The starting design is a 63-residue minibinder whose three helices lie against a largely helical surface of GbsR, a MarR-family DNA-binding transcriptional regulator from Actinomycetota.

Target sequence: MTDDAAAAASAPSASAEASLDQRDLMPTELDEATRAFIEDFAYAWGTAGNPRMDGRVLGLLLVVDAPYLSSARIADLLRASAGAVSMSTRSLMNVGFLKPVSLPGDRNHYFRAEDDVWGGFLAGEREYLRRIESTIAYGLDVVPEGATGPRTRLENAQRYMSWLAGYHAKMLADWQRFRDEVDAEASQEEQR

Starting binder sequence: MKEAFERMLQLLRRFADENNDPEARAGADFFEQKYRETNGDEPLISFLLKMLLFFFVFVASRR

Modelled complex:
Amino acid sequence: MTDDAAAAASAPSASAEASLDQRDLMPTELDEATRAFIEDFAYAWGTAGNPRMDGRVLGLLLVVDAPYLSSARIADLLRASAGAVSMSTRSLMNVGFLKPVSLPGDRNHYFRAEDDVWGGFLAGEREYLRRIESTIAYGLDVVPEGATGPRTRLENAQRYMSWLAGYHAKMLADWQRFRDEVDAEASQEEQR
Amino acid sequence: MKEAFERMLQLLRRFADENNDPEARAGADFFEQKYRETNGDEPLISFLLKMLLFFFVFVASRR
């Protein structure tokens, strides 16, 4: 007879109980710090002129410790309607912030944050601005020389858009140089 | 637009500190420098905020 048998019978494992509740791989509710982040993120998103609910959905997916969430789970965690979440996920996918996730045999719609649109977004913004600048230039070709009002407005627009397009190009170049410097520093540290 | 940018920059710095992420920290420094260069011009701040949001998604989604 040994004391080990009595000690082994004295305490159940708390980890086993937690494991049974984690089959959905998602937290049951958000803690207060996480909710505060999501609302701060949504506020900044809304102040930038976007729907606040889109910011709440994206903010959630950035901070949750899960590979993806269903639309139903997103609605539950945010205390939002299924319709509001559906509109937000569609909008965020259209702009390239979310991607869908398909699970075999599951009819639910799952989403995760997109991590691979950074450079393409910047190039697309530059191209959009070039197209506006070209449209203004065409307007100056077709407006009569004597139409002083329309010509002045188009010339002012042309000057501003040309300057703005130059700023965007410079910012992209500065960003690329910044990324190159960070990558070079990381490589030198690894070679030590 | 200024308020939105400044709040998002603060969130990025908090993320960088909580995750000890030197790339996120360097990005925050980059965006703060460019923000000062805008001299308060709202269309520039709006563009810079879009860049900041995409960068934040990029660094956060790797975690």

The binder's first helix rests on the target between Phe37 and Ala48, and its second meets the stretch from Met171 to Arg179. The third, mostly hydrophobic, spans both regions and also reaches target Leu62, Phe97, Trp118 and Phe121. All structures and changes in binding described here come from computation, and none has been measured.

## Step 1: Ser61

Changing binder serine 61 to arginine leaves predicted binding essentially unchanged. Serine rests against target Asp115, whereas arginine forms a salt bridge with it and a hydrogen bond to the Ala113 backbone. The nearby positive charge of target Arg112 may offset these gains. Serine is kept.

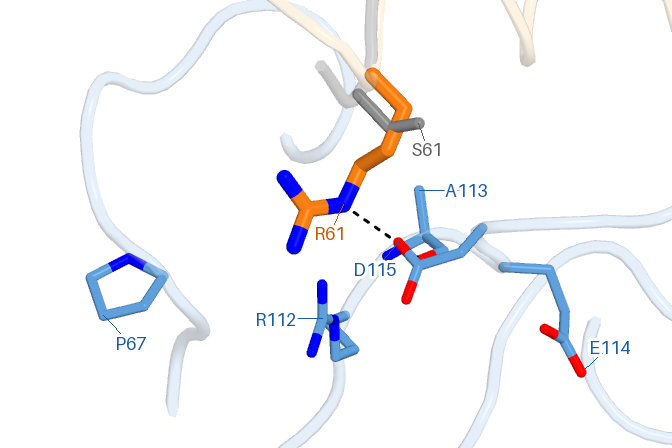
Binder serine 61 (gray) to arginine (orange), with target residues in blue, including Arg112, Ala113 and Asp115. Each close-up shows one of several predicted models, with close polar atoms joined by dashes; the discussion ignores those that don't recur across predictions.

## Step 2: Phe56

The substitution of phenylalanine 56 to leucine is predicted to be tolerated, without benefit. The ring lies against target Phe37, while leucine finds no stable partner. Binder Phe54 also loses target Val117 and Trp118, and binder Phe58 gains Arg179. The contacts do not explain why these losses cost so little. Phenylalanine stays.

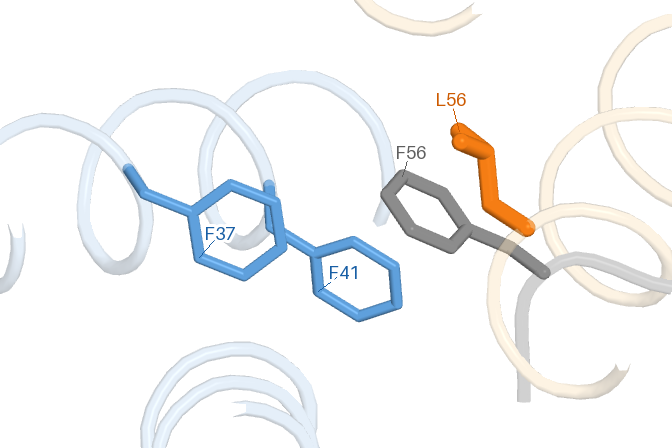
Phenylalanine 56 to leucine, beside target Phe37 and Phe41.

## Step 3: Ala26

With alanine 26 to tryptophan, predicted affinity is about the same. Alanine touches target Phe178, and the larger indole reaches Trp175 as well. Binder Phe31 loses its own contact with Trp175, however, so one interaction may simply replace another. The substitution is not carried forward.

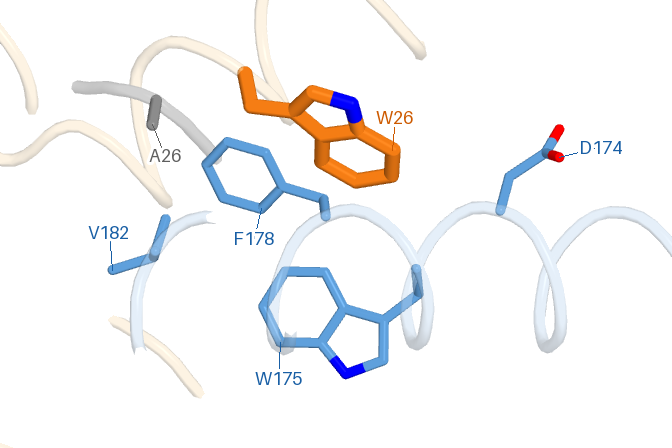
Alanine 26 to tryptophan, with target Asp174, Trp175, Phe178 and Val182.

## Step 4: Leu44

Changing leucine 44 to lysine is predicted to boost binding, and this variant becomes the best design so far. Both side chains lie against target Trp163 and Tyr167, so the contacts alone do not account for the gain. Lysine's methylene chain may preserve the packing while its charged tip suits the aromatic faces or the solvent.

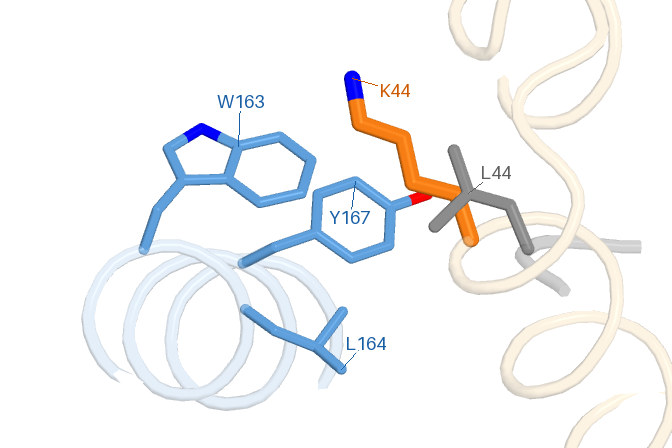
Leucine 44 to lysine, near target Trp163, Leu164 and Tyr167.

## Step 5: Phe58

Predicted affinity is higher with phenylalanine 58 to glutamate. The ring only grazes target Asp115 and Arg179, whereas glutamate forms a salt bridge with Arg179, plausibly a better use of a charged neighborhood. Binder Val57 also gains contact with target Val117, and binder Ser61 with Asp115. Glu58 joins Lys44 in the best design so far.

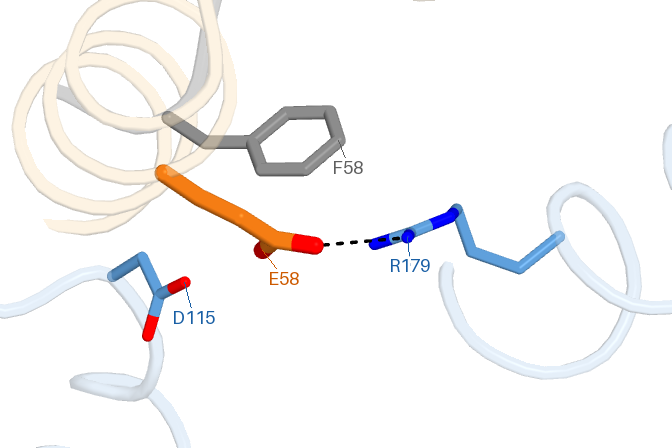
Phenylalanine 58 to glutamate, with target Asp115 and Arg179.

## Step 6: Met1

The change of methionine 1 to glutamate makes little difference to predicted binding and is not retained. Methionine leans on target Thr47, which glutamate scarcely reaches, and binder Phe56 loses contact with target Phe41. Packing at this end of the chain appears to contribute little.

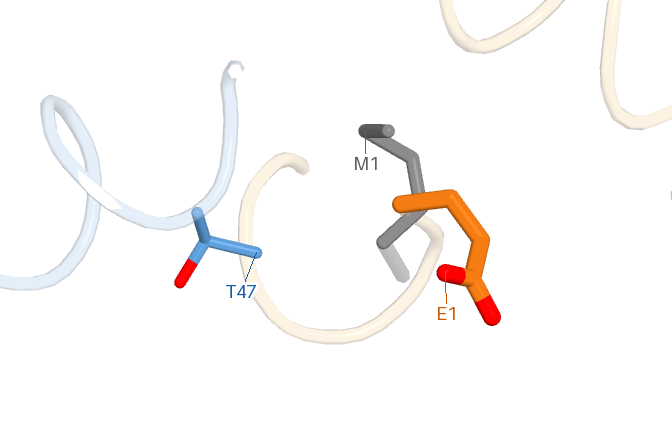
Methionine 1 to glutamate, next to target Thr47.

## Step 7: Phe56

With phenylalanine 56 to methionine, the design is far less likely to bind, by the model. In the best design so far, the ring sits against target Phe37 and Phe41. The variant cannot be placed reliably, so its contacts offer no explanation. Since leucine is tolerated in the starting design, methionine's flexible, unbranched shape or the changed background may matter more than loss of the ring. Phe56 remains.

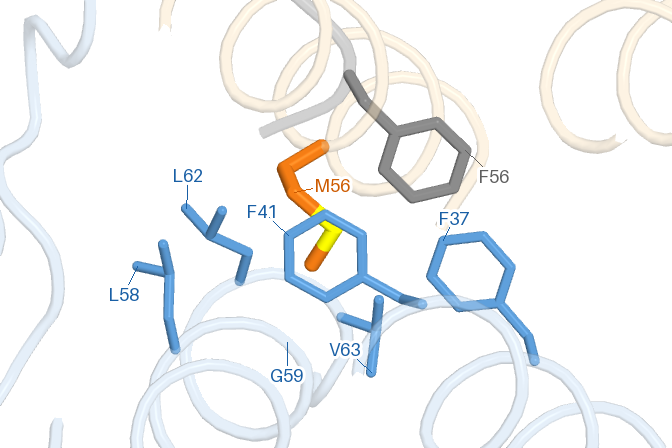
Phenylalanine 56 to methionine, with target residues including Phe37, Phe41 and Leu62.

## Step 8: Phe30

Predicted binding is effectively unchanged by phenylalanine 30 to tyrosine. Either ring packs against target Trp175 and Phe178, and tyrosine adds hydrogen bonds to Asp174 and the Trp175 backbone. These may only repay the cost of taking the hydroxyl out of water. Binder Lys34 and Leu48 also lose packing against target Asp174 and Met171, respectively. Phenylalanine is kept.

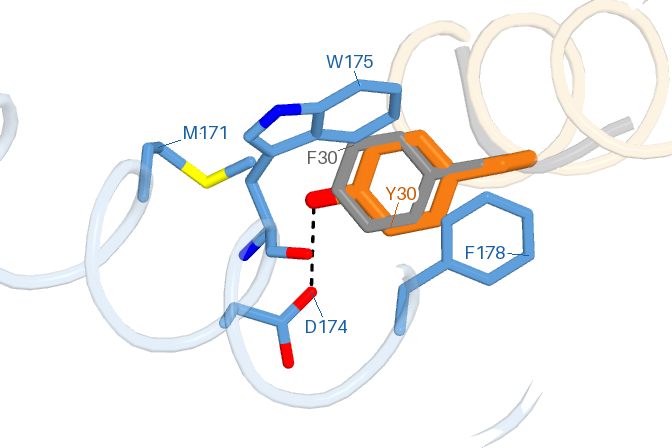
Phenylalanine 30 to tyrosine, among target Met171, Asp174, Trp175 and Phe178.

## Step 9: Ser61

Changing serine 61 to methionine is predicted to be roughly neutral. The longer side chain exchanges contact with target Asp115 for nonpolar packing against Leu62 and Ala113. As with arginine, new contacts bring no clear gain, which suggests a permissive position. Serine again stays.

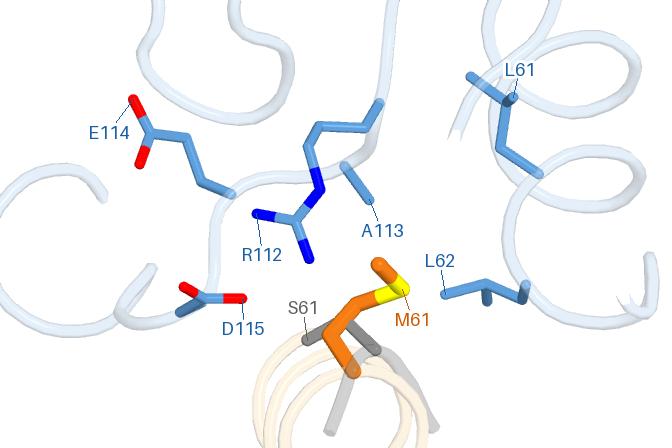
Serine 61 to methionine, with target residues including Leu62, Ala113 and Asp115.

## Step 10: Leu48

Predicted affinity is much lower with leucine 48 to phenylalanine. Leucine contacts target Met171, and the ring adds Tyr167. The neighboring binder Phe47, however, loses target Phe121 and Leu172 while gaining Leu164. The extra bulk may disturb this well-seated neighbor, and the substitution is set aside.

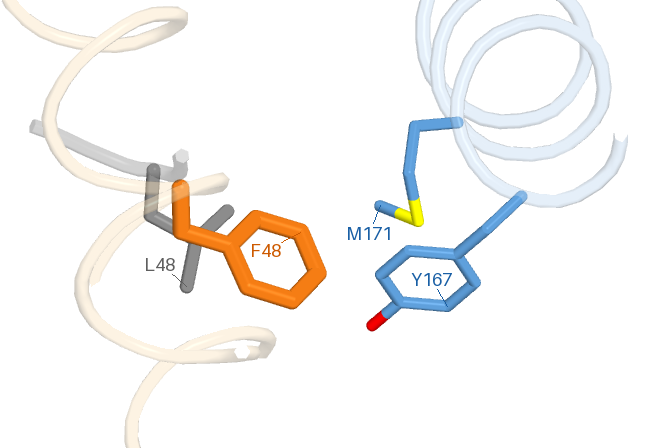
Leucine 48 to phenylalanine, beside target Tyr167 and Met171.

## Step 11: Leu48

The substitution of leucine 48 to valine is predicted to diminish binding sharply. No reliable bound arrangement emerges, so the new contacts are unknown. Valine is shorter and less favorable in a helix, and it may fail to reach target Met171. Together with the phenylalanine result, this suggests a close fit for leucine, which is retained.

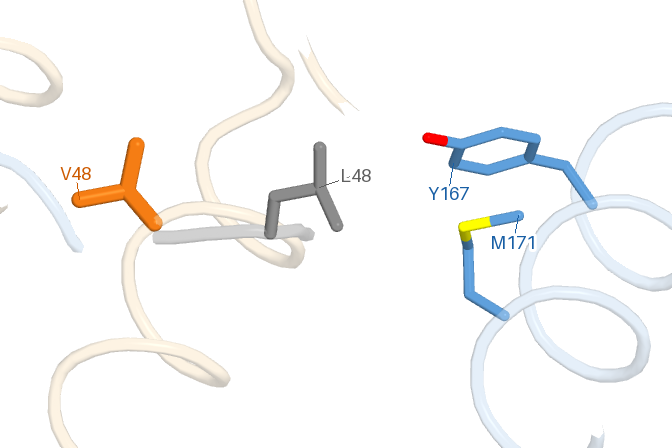
Leucine 48 to valine, with the variant laid onto the earlier design's pose beside target Tyr167 and Met171.

## Step 12: Glu23

With glutamate 23 to leucine, predicted binding is greatly improved. Glutamate forms a salt bridge with target Arg179, while leucine only brushes Arg179 and Val182; elsewhere, binder Leu49 gains target Thr47. These contacts do not readily explain so large a gain. Binder Glu58 already pairs with Arg179, so a second carboxylate may be redundant, and leucine may favor the helix. Leu23 is carried forward with Lys44 and Glu58.

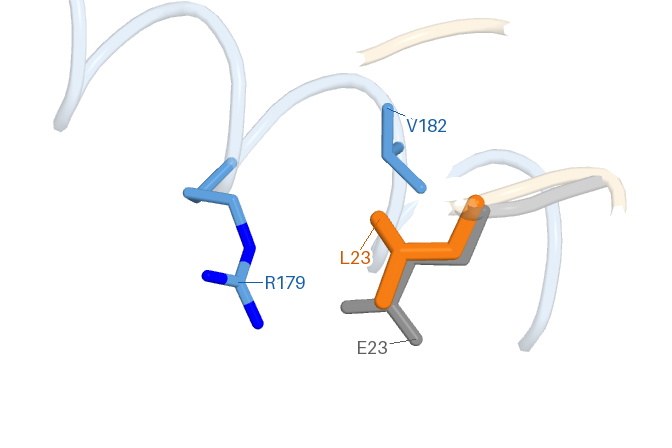
Glutamate 23 to leucine, near target Arg179 and Val182.

## Step 13: Glu58

Changing glutamate 58 to tryptophan is predicted to be highly damaging. The salt bridge to target Arg179 disappears, and the indole settles against target Trp118, which binder Met51 no longer touches. With Glu23 already replaced, leaving Arg179 without an acidic partner is a likely cost, as is the disturbed packing. Glutamate is kept.

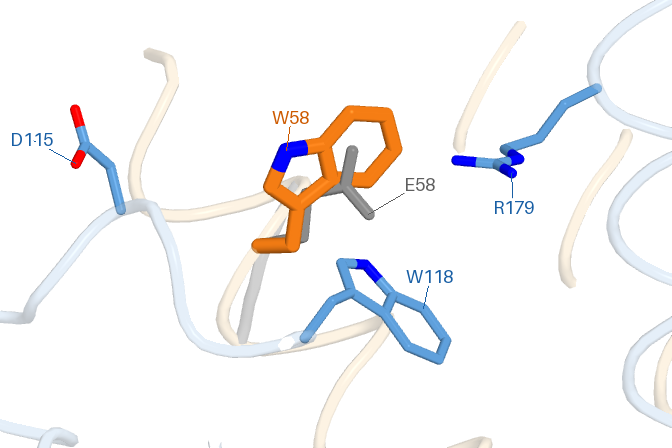
Glutamate 58 to tryptophan, with target Asp115, Trp118 and Arg179.

## Step 14: Phe54

After phenylalanine 54 to tyrosine, the design is about as likely to bind, by the model. Both rings nestle among target Phe97, Val117, Trp118 and Phe121. This hydrophobic site seems to accommodate the hydroxyl without rewarding it, and phenylalanine remains.

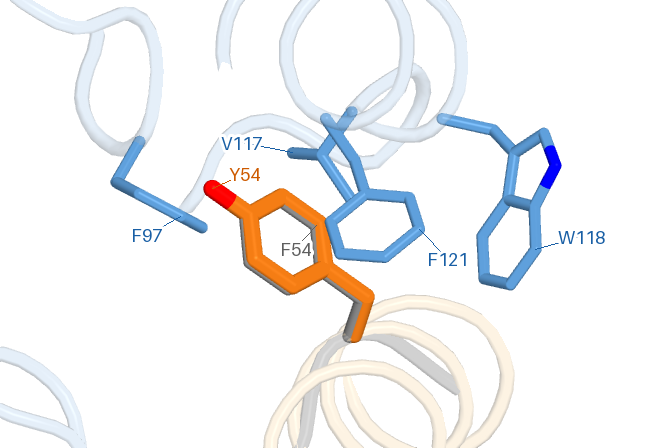
Phenylalanine 54 to tyrosine, among target Phe97, Val117, Trp118 and Phe121.

## Step 15: Phe56

Predicted binding is severely reduced by phenylalanine 56 to asparagine. The ring now contacts target Phe37, Phe41 and Leu62, whereas asparagine merely skims Leu62. Binder Leu11 also loses target Phe41. A small polar amide probably suits this nonpolar patch poorly, although the methionine result suggests that hydrophobicity alone is not enough. Phe56 is retained.

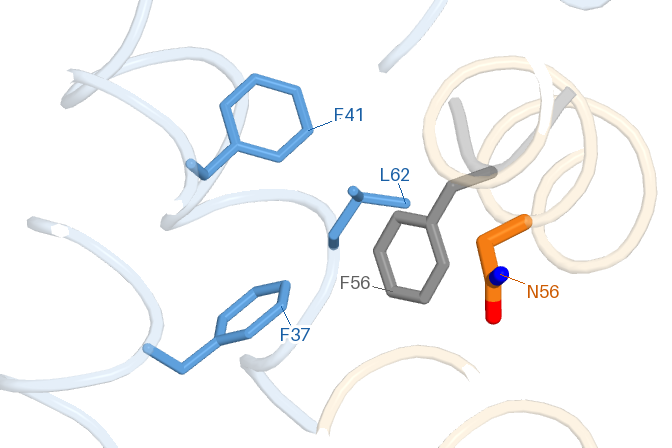
Phenylalanine 56 to asparagine, beside target Phe37, Phe41 and Leu62.

## Step 16: Lys34

With lysine 34 to valine, predicted affinity is far lower. Lysine lies along target Met171 and forms a salt bridge with Asp174, while valine keeps only the Met171 contact. Losing that charge pair apparently outweighs any relief from repulsion by target Lys170. Lysine stays.

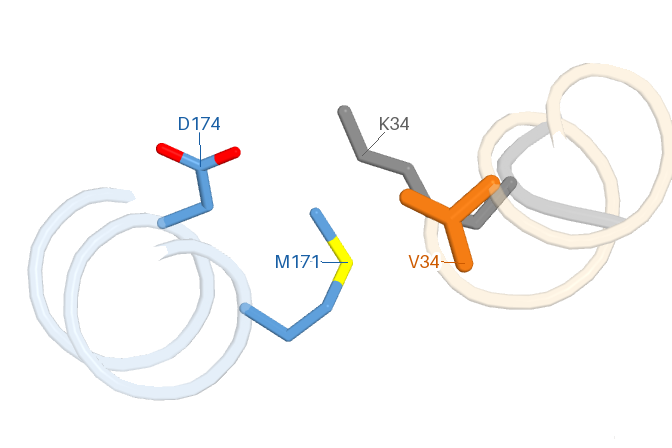
Lysine 34 to valine, with target Met171 and Asp174.

## The final design and the target's preferences

The best design overall combines leucine 44 to lysine, phenylalanine 58 to glutamate and glutamate 23 to leucine. Its predicted binding is greatly improved over the start, and its interface is modelled with confidence.

Final binder sequence: MKEAFERMLQLLRRFADENNDPLARAGADFFEQKYRETNGDEPKISFLLKMLLFFFVEVASRR

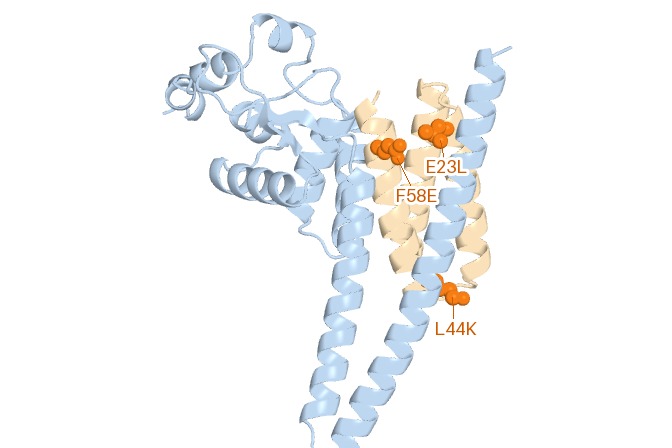
The whole final complex, with the target in pale blue, the binder in pale orange and the side chains that differ from the start as orange spheres.

The predictions favor a hydrophobic third helix flanked by matched charges. Binder Phe47, Met51, Leu53, Phe54 and Val57 cover the target's aromatic-rich surface, supported by Met8, Leu11 and Phe30 from the other helices. Of these, only positions 30 and 54 are varied, and both accept phenylalanine or tyrosine. Position 48 fares best with leucine against target Met171. Position 56 favors phenylalanine near target Phe37, Phe41 and Leu62, with leucine tolerated in the starting background.

Around this core, the predictions favor binder Lys34 opposite target Asp174, binder Glu58 opposite target Arg179, and binder Lys44 against target Trp163 and Tyr167. Once Glu58 is present, leucine is preferred to glutamate at position 23. The substitutions tried at positions 1, 26 and 61 offer no clear predicted gain. By the model, the choices to avoid are phenylalanine or valine at 48, methionine or asparagine at 56, and the loss of salt bridges through valine at 34 or tryptophan at 58.